# Designing a nanobody against bacterial acylphosphatase

Target, a bacterial acylphosphatase: MQDGPRTSLQARIQGRVQGVGFRFFVLREARGLGLTGTVANRPDGSVEVKAAGGREALEELLGRLRRGPTLSRVDHVEVQWDIPLPDMSEFTIEF

Starting nanobody, numbered sequentially along the chain: QVQLQESGGGLVQPGGSLRLSCAASGTTLSLYRNGWYRQAPGKERELVASILSSGYTNYAESVEGRFTISRDNVKNTLYLQMNSLKPEDTAMYYCRDYFSGSWGQGTQVTVSS

The two are predicted to dock like this:
Amino acid sequence: MQDGPRTSLQARIQGRVQGVGFRFFVLREARGLGLTGTVANRPDGSVEVKAAGGREALEELLGRLRRGPTLSRVDHVEVQWDIPLPDMSEFTIEF
Amino acid sequence: QVQLQESGGGLVQPGGSLRLSCAASGTTLSLYRNGWYRQAPGKERELVASILSSGYTNYAESVEGRFTISRDNVKNTLYLQMNSLKPEDTAMYYCRDYFSGSWGQGTQVTVSS
Repeated sequence: MQDGPRTSLQARIQGRVQGVGFRFFVLREARGLGLTGTVANRPDGSVEVKAAGGREALEELLGRLRRGPTLSRVDHVEVQWDIPLPDMSEFTIEF
Repeated sequence: QVQLQESGGGLVQPGGSLRLSCAASGTTLSLYRNGWYRQAPGKERELVASILSSGYTNYAESVEGRFTISRDNVKNTLYLQMNSLKPEDTAMYYCRDYFSGSWGQGTQVTVSS
């Protein structure tokens, strides 16, 4: 059961987004919205989110990513929808 | 700490109605997904209905058209209005807050003549 058509996205968040609790913020928000997927820091200083679930929940997650947690500054969010992702049963942080 | 308390279950005849409530504390239901689940004896717990932070709702096929999930954001309470009840709706009903992953203690619904 999903809240609308099931789909996926990959987001790359740029700005002051590492070392500010961003990955734990994403984990909590994505789980709270019932999404599966992963979040990881990237070597270029960005945060990468891969998420799957209902379209409405994914759009809600994107809005939250654009705001970020209190100590962050989000300069840009690059989004690709409908990407192939492996089947995932939960949302996790990749280290 | 998150606490969820279900109420409103009971014994009802086929075709009857019940309204379940889930009062929440320690979490803000309107920020996340919430759901009602049920578990009949010998069966796995199954999702019955969910409501997203936006208010978007989804239902299991077996209950669509008969059950309505809703949320009162002021009272921080989740509801399930169950109409046209059938014996196969007999189960323990649980609410769930997806943010915490917490479950309530459950409320029994028994549909029998």

Every structure and every effect on binding described here is a computational prediction, not a measurement.

## Design 1

Problem: What follows from Tyr32Thr and Arg33Lys in the binder's CDR1?

Solution: The pair is predicted to diminish binding sharply, leaving no reliable pose. In the starting design, which stays, Tyr32 hydrogen-bonds to target Glu29 and Arg33 forms a salt bridge with target Asp3. Lysine keeps the charge, but threonine probably cannot reach as far as tyrosine.

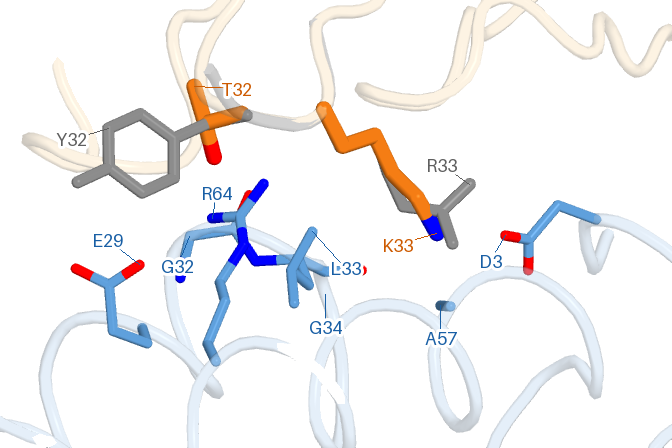
Arg33Lys and Tyr32Thr overlaid on the earlier pose near target Asp3 and Glu29, with old side chains gray, new ones orange and target residues blue. The close-ups each come from a single predicted structure, whose polar contacts are dashed; the text goes by what most predictions agree on, which may be fewer bonds.

## Design 2

Problem: How does the binder respond to Thr28Ile and Tyr32Gly in CDR1, with Phe99Tyr in CDR3?

Solution: It ranks far higher, and all three edits carry forward. Phe99 only packed against target Arg28; Tyr99 also lies against target Glu29 and Gly32 and hydrogen-bonds to Glu29. It takes over contacts from binder Tyr32, whose removal may make room. Neither Thr28 nor Ile28 makes lasting contact. Credit cannot be divided here.

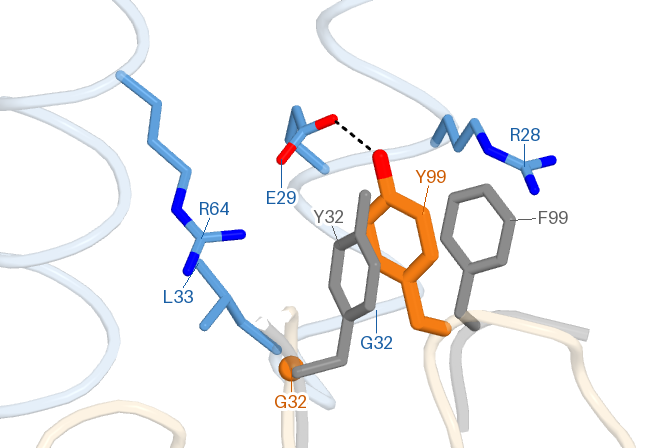
Phe99Tyr and Tyr32Gly beside target Arg28, Glu29 and Gly32.

## Design 3

Problem: What about Ser50Gly and Tyr56Lys in CDR2?

Solution: Together they are expected to hurt badly, with no dependable pose, and are dropped. Ser50 grazed target Asp3, and Tyr56 rested against target Glu56. Lysine's charge might suit that acid, but the ring's broad surface may matter more.

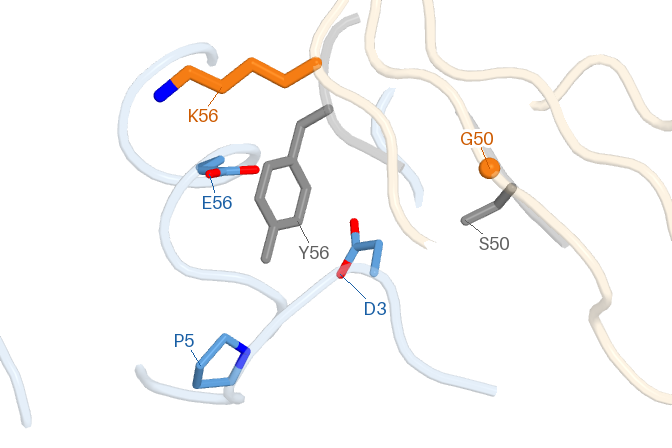
Tyr56Lys and Ser50Gly near target Asp3 and Glu56.

## Design 4

Problem: Where does Ser50Asn in CDR2, paired with Tyr98Asp in CDR3, leave the binder?

Solution: It scores far below the best design so far, and its placement is uncertain. Tyr98 covered target Gly32 and Gly34, where exposed backbone suits a flat ring better than a carboxylate. Asparagine might also crowd target Asp3.

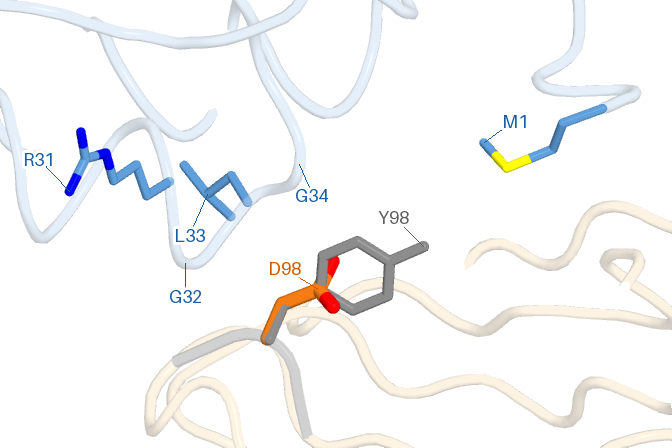
Tyr98Asp overlaid on the earlier pose near target Gly32 and Gly34.

## Design 5

Problem: What does Ser54Lys do on its own in CDR2?

Solution: It is expected to enhance affinity and is kept. Serine hardly reached target Glu60, whereas the longer, positive lysine packs against it and forms a salt bridge. That plausibly outweighs the lost hydrogen bond between binder Ser53 and the same glutamate.

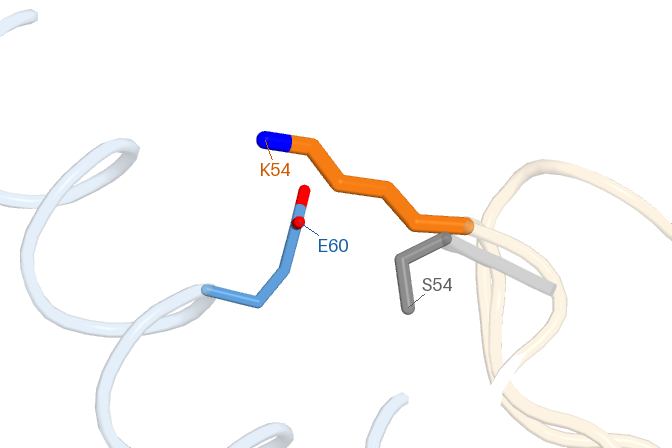
Ser54Lys beside target Glu60.

## Design 6

Problem: Does Asn58Ser, at the end of CDR2, make a difference?

Solution: The design ranks about level and is not adopted. Asparagine hydrogen-bonded to target Asp3; serine instead bonds to the backbone of target Gln2 and touches Met1. Binder Lys54 loses its salt bridge while Ser53 regains its bond to target Glu60, so the exchanges seem to cancel.

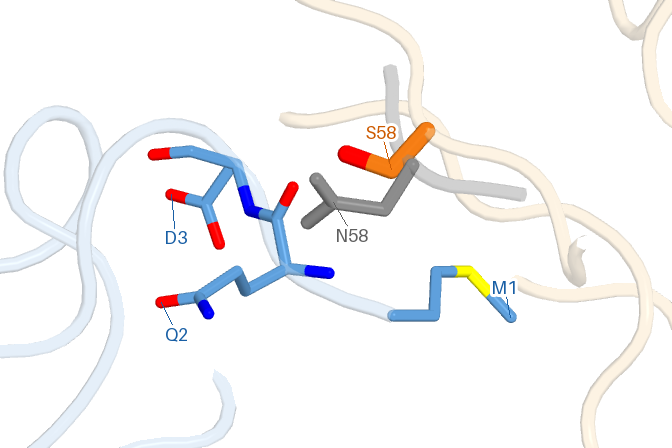
Asn58Ser beside target Met1, Gln2 and Asp3.

## Design 7

Problem: What happens with Gly55Ile and Tyr56Asn in CDR2, plus Tyr98Asn in CDR3?

Solution: The design ranks much lower and is discarded. The pose shifts. Tyr56 spanned target Met1, Gln2, Asp3 and Glu56, but asparagine offers only a hydrogen bond to Glu56. Asn98 keeps target Gly32 and loses Gly34, while Ile55 adds little contact. Losing two rings probably costs too much packing.

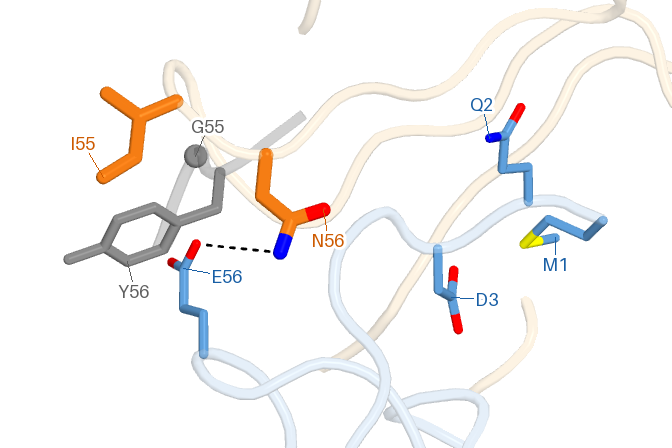
Tyr56Asn and Gly55Ile near target Met1, Gln2, Asp3 and Glu56.

## Design 8

Problem: What is the effect of Tyr99Phe, which removes one hydroxyl from CDR3?

Solution: It is predicted to diminish binding, so tyrosine stays. Phenylalanine still packs against target Arg28 and Gly32 but loses Glu29, hydrogen bond included. Binder Lys54's salt bridge also disappears. This single edit suggests that the hydroxyl contributed to design 2's gain.

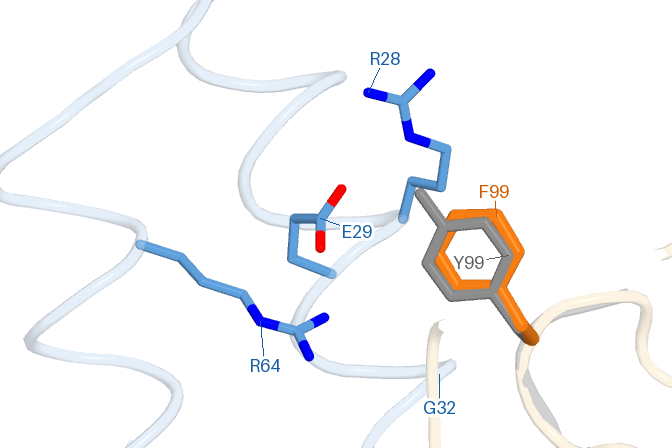
Tyr99Phe beside target Arg28, Glu29 and Gly32.

## Design 9

Problem: How do Arg33Lys in CDR1 and Asn58Ser in CDR2 fare together?

Solution: They are predicted to boost binding, giving a new best design so far. Lys33 preserves arginine's salt bridge to target Asp3 and backbone bond to target Gly32, trading a hydrogen bond to target Leu33 for packing on Asp3. Ser58 switches to target Met1 and Gln2, while binder Ser50 and Leu52 now engage Asp3. Lys54 loses its salt bridge but still contacts target Glu60.

Since Asn58Ser alone was neutral, lysine probably supplies the gain, perhaps only alongside serine. Design 1's setback now points more toward Tyr32Thr.

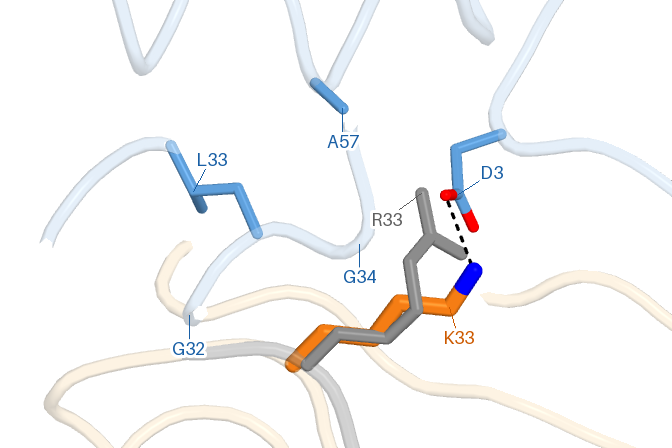
Arg33Lys beside target Asp3, Gly32 and Leu33.

## Design 10

Problem: What comes of Gly32Tyr in CDR1 with Tyr56Asn and Ser58Leu in CDR2?

Solution: They are expected to reduce affinity greatly, and no credible pose emerges. Asparagine removes the ring covering target Asp3, Gly4 and Glu56, and leucine lacks serine's hydroxyl for bonding near target Gln2. The restored Tyr32 may compete with binder Tyr99 for target Glu29.

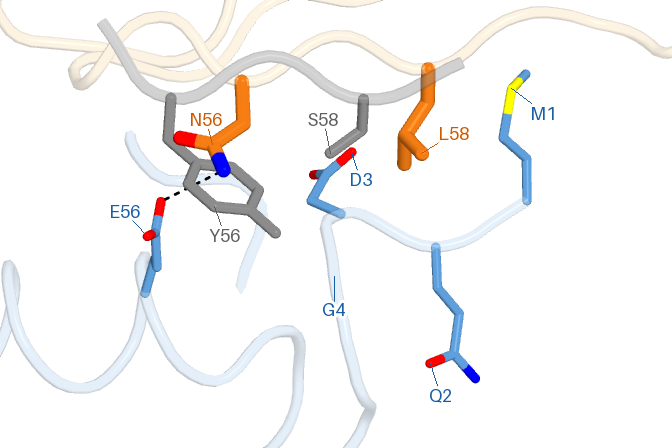
Ser58Leu and Tyr56Asn near target Met1, Gln2, Asp3 and Glu56.

## Design 11

Problem: How do Leu31Trp in CDR1 and Tyr99Lys in CDR3 affect the design?

Solution: It falls far below the best design so far, without a trustworthy pose. Leu31 bonded to target Arg64 through its backbone, which tryptophan could also do, bulk permitting. Lysine gives up Tyr99's ring and brings positive charge toward target Arg28.

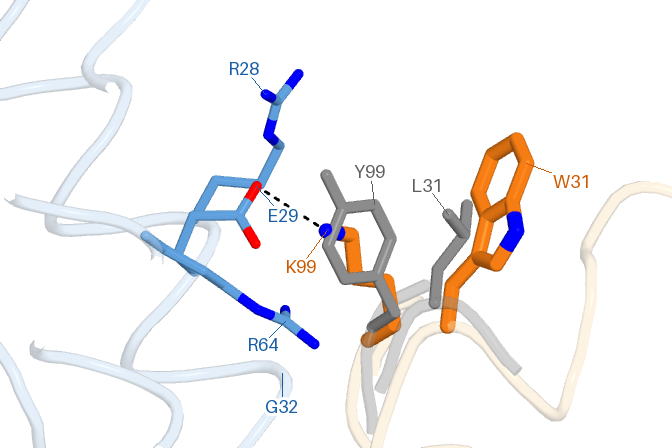
Tyr99Lys and Leu31Trp near target Arg28, Glu29 and Arg64.

## Design 12

Problem: And Gly32Ser in CDR1, combined with Lys54Asn and Tyr56Leu in CDR2?

Solution: These are expected to hurt severely, leaving the pose unresolved. Asparagine lacks Lys54's reach and charge beside target Glu60, and leucine lacks Tyr56's flat face. Serine adds a side chain close to target Gly32. Any of them could be responsible.

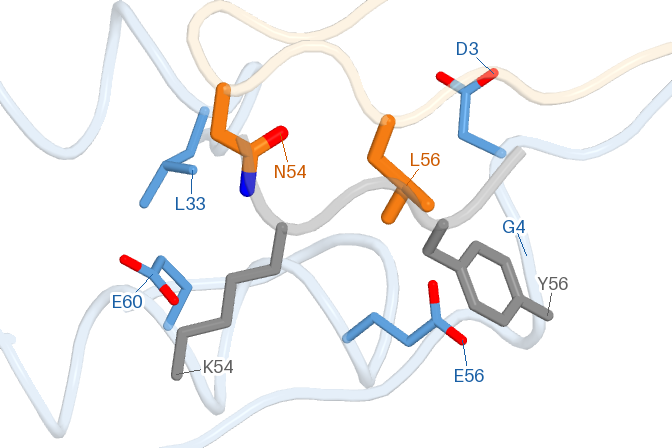
Tyr56Leu and Lys54Asn near target Asp3, Glu56 and Glu60.

## Design 13

Problem: What does Gly32Glu alone do in CDR1?

Solution: It is predicted to diminish binding drastically, and no convincing pose remains. Glycine only brushed target Gly32, so little contact is at stake. Tyrosine fitted here in the starting design, which argues against size alone. Repulsion from target Glu29, or crowding of binder Tyr99, may explain the loss.

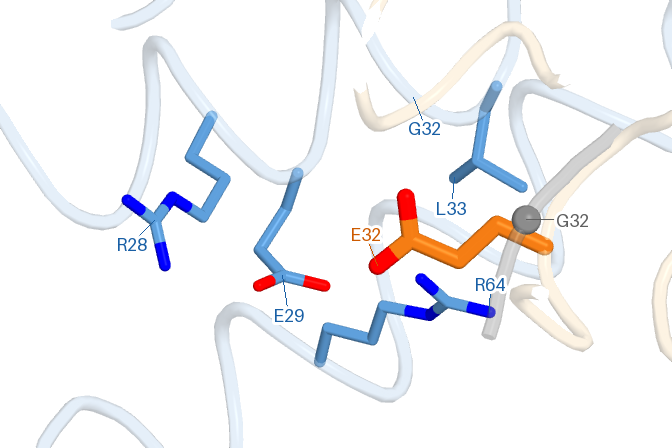
Gly32Glu overlaid on the earlier pose near target Glu29 and Gly32.

## Design 14

Problem: How does CDR2 take Ser50Pro, Tyr56Trp and Tyr59Phe?

Solution: The design ranks far lower and cannot be placed reliably. Proline cannot donate Ser50's hydrogen bond to target Asp3 and may distort the strand. Tryptophan is aromatic but perhaps too large for Tyr56's place. Tyr59 scarcely met target Met1, making its edit a less likely cause.

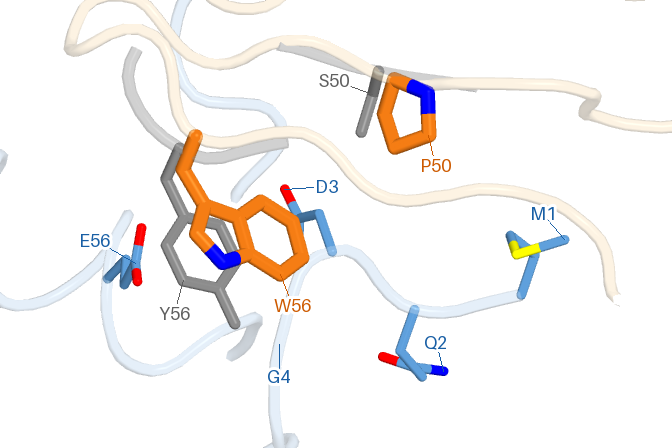
Tyr56Trp and Ser50Pro near target Asp3, Gly4 and Glu56.

## Design 15

Problem: What results from Lys33Ser in CDR1 and Ser50Arg in CDR2?

Solution: The pair is expected to reduce affinity steeply, with no settled pose. Both original residues held target Asp3. Serine cannot replace Lys33's salt bridge, and arginine may be too long to supply it from position 50.

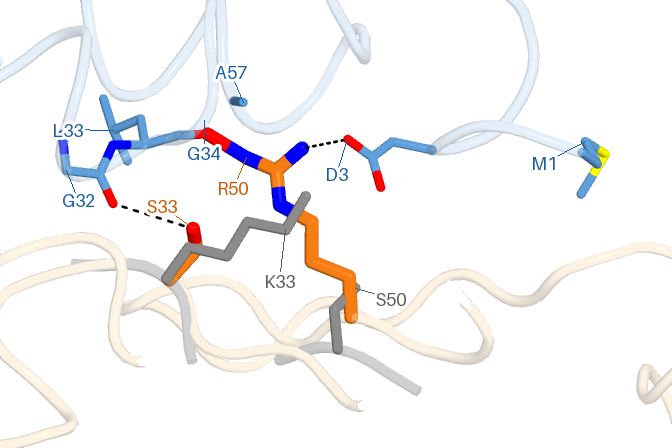
Lys33Ser and Ser50Arg near target Asp3 and Leu33.

## Design 16

Problem: What do Gly32Phe and Lys33Phe do in CDR1?

Solution: They score far below the best design so far and yield no reliable pose. Phe33 cannot pair with target Asp3 as lysine did, and Phe32 may crowd binder Tyr99 beside target Gly32.

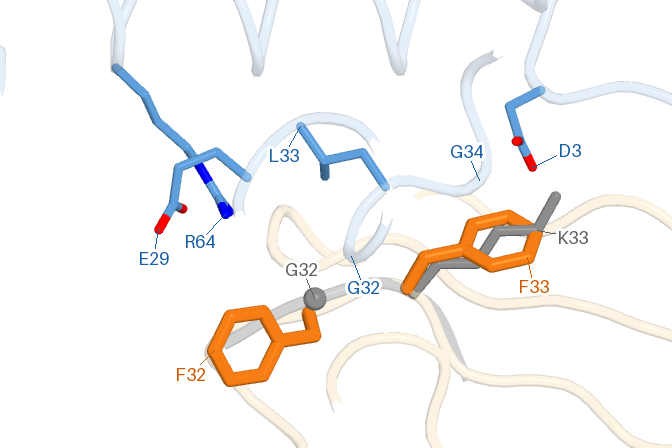
Lys33Phe and Gly32Phe overlaid on the earlier pose near target Asp3, Gly32 and Leu33.

## What this target wants

Design 9 is the best overall and ranks far above the start. It carries Thr28Ile, Tyr32Gly, Arg33Lys, Ser54Lys, Asn58Ser and Phe99Tyr.

Final sequence: QVQLQESGGGLVQPGGSLRLSCAASGTILSLGKNGWYRQAPGKERELVASILSKGYTSYAESVEGRFTISRDNVKNTLYLQMNSLKPEDTAMYYCRDYYSGSWGQGTQVTVSS

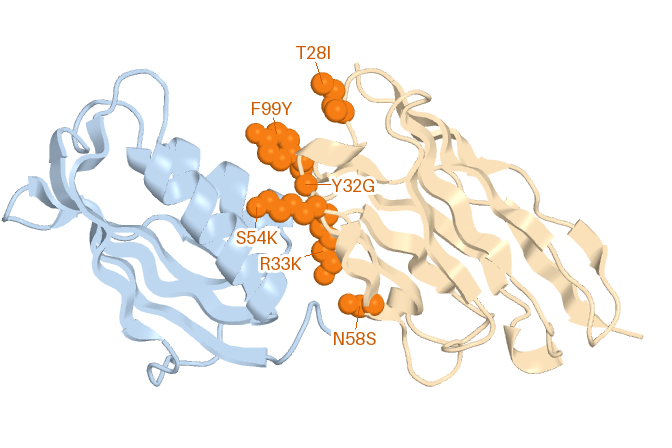
The final complex, with the target pale blue, the binder pale orange and side chains that differ from the start as orange spheres.

At the target's N-terminus, the predictions favor binder Lys33 pairing with Asp3, supported by small polar residues: Ser50 at Asp3 and Ser58 at Gln2. Along the target's helices, they favor binder Lys54 beside Glu60 and Tyr99 reaching Glu29 with its hydroxyl, with glycine at binder position 32. Binder Leu31 and Ser53 hydrogen-bond to target Arg64, and Leu52 packs against target Asp3, Glu56, Ala57 and Glu60.

The predictions also favor keeping binder Tyr56 over target Asp3, Gly4 and Glu56, and Tyr98 over target Gly32 and Gly34, although neither was edited alone. They argue most directly against glutamate at binder position 32 and against losing Tyr99's hydroxyl. Removing the positive charge at position 33 or replacing Ser50 also looks risky, on the evidence of combined edits.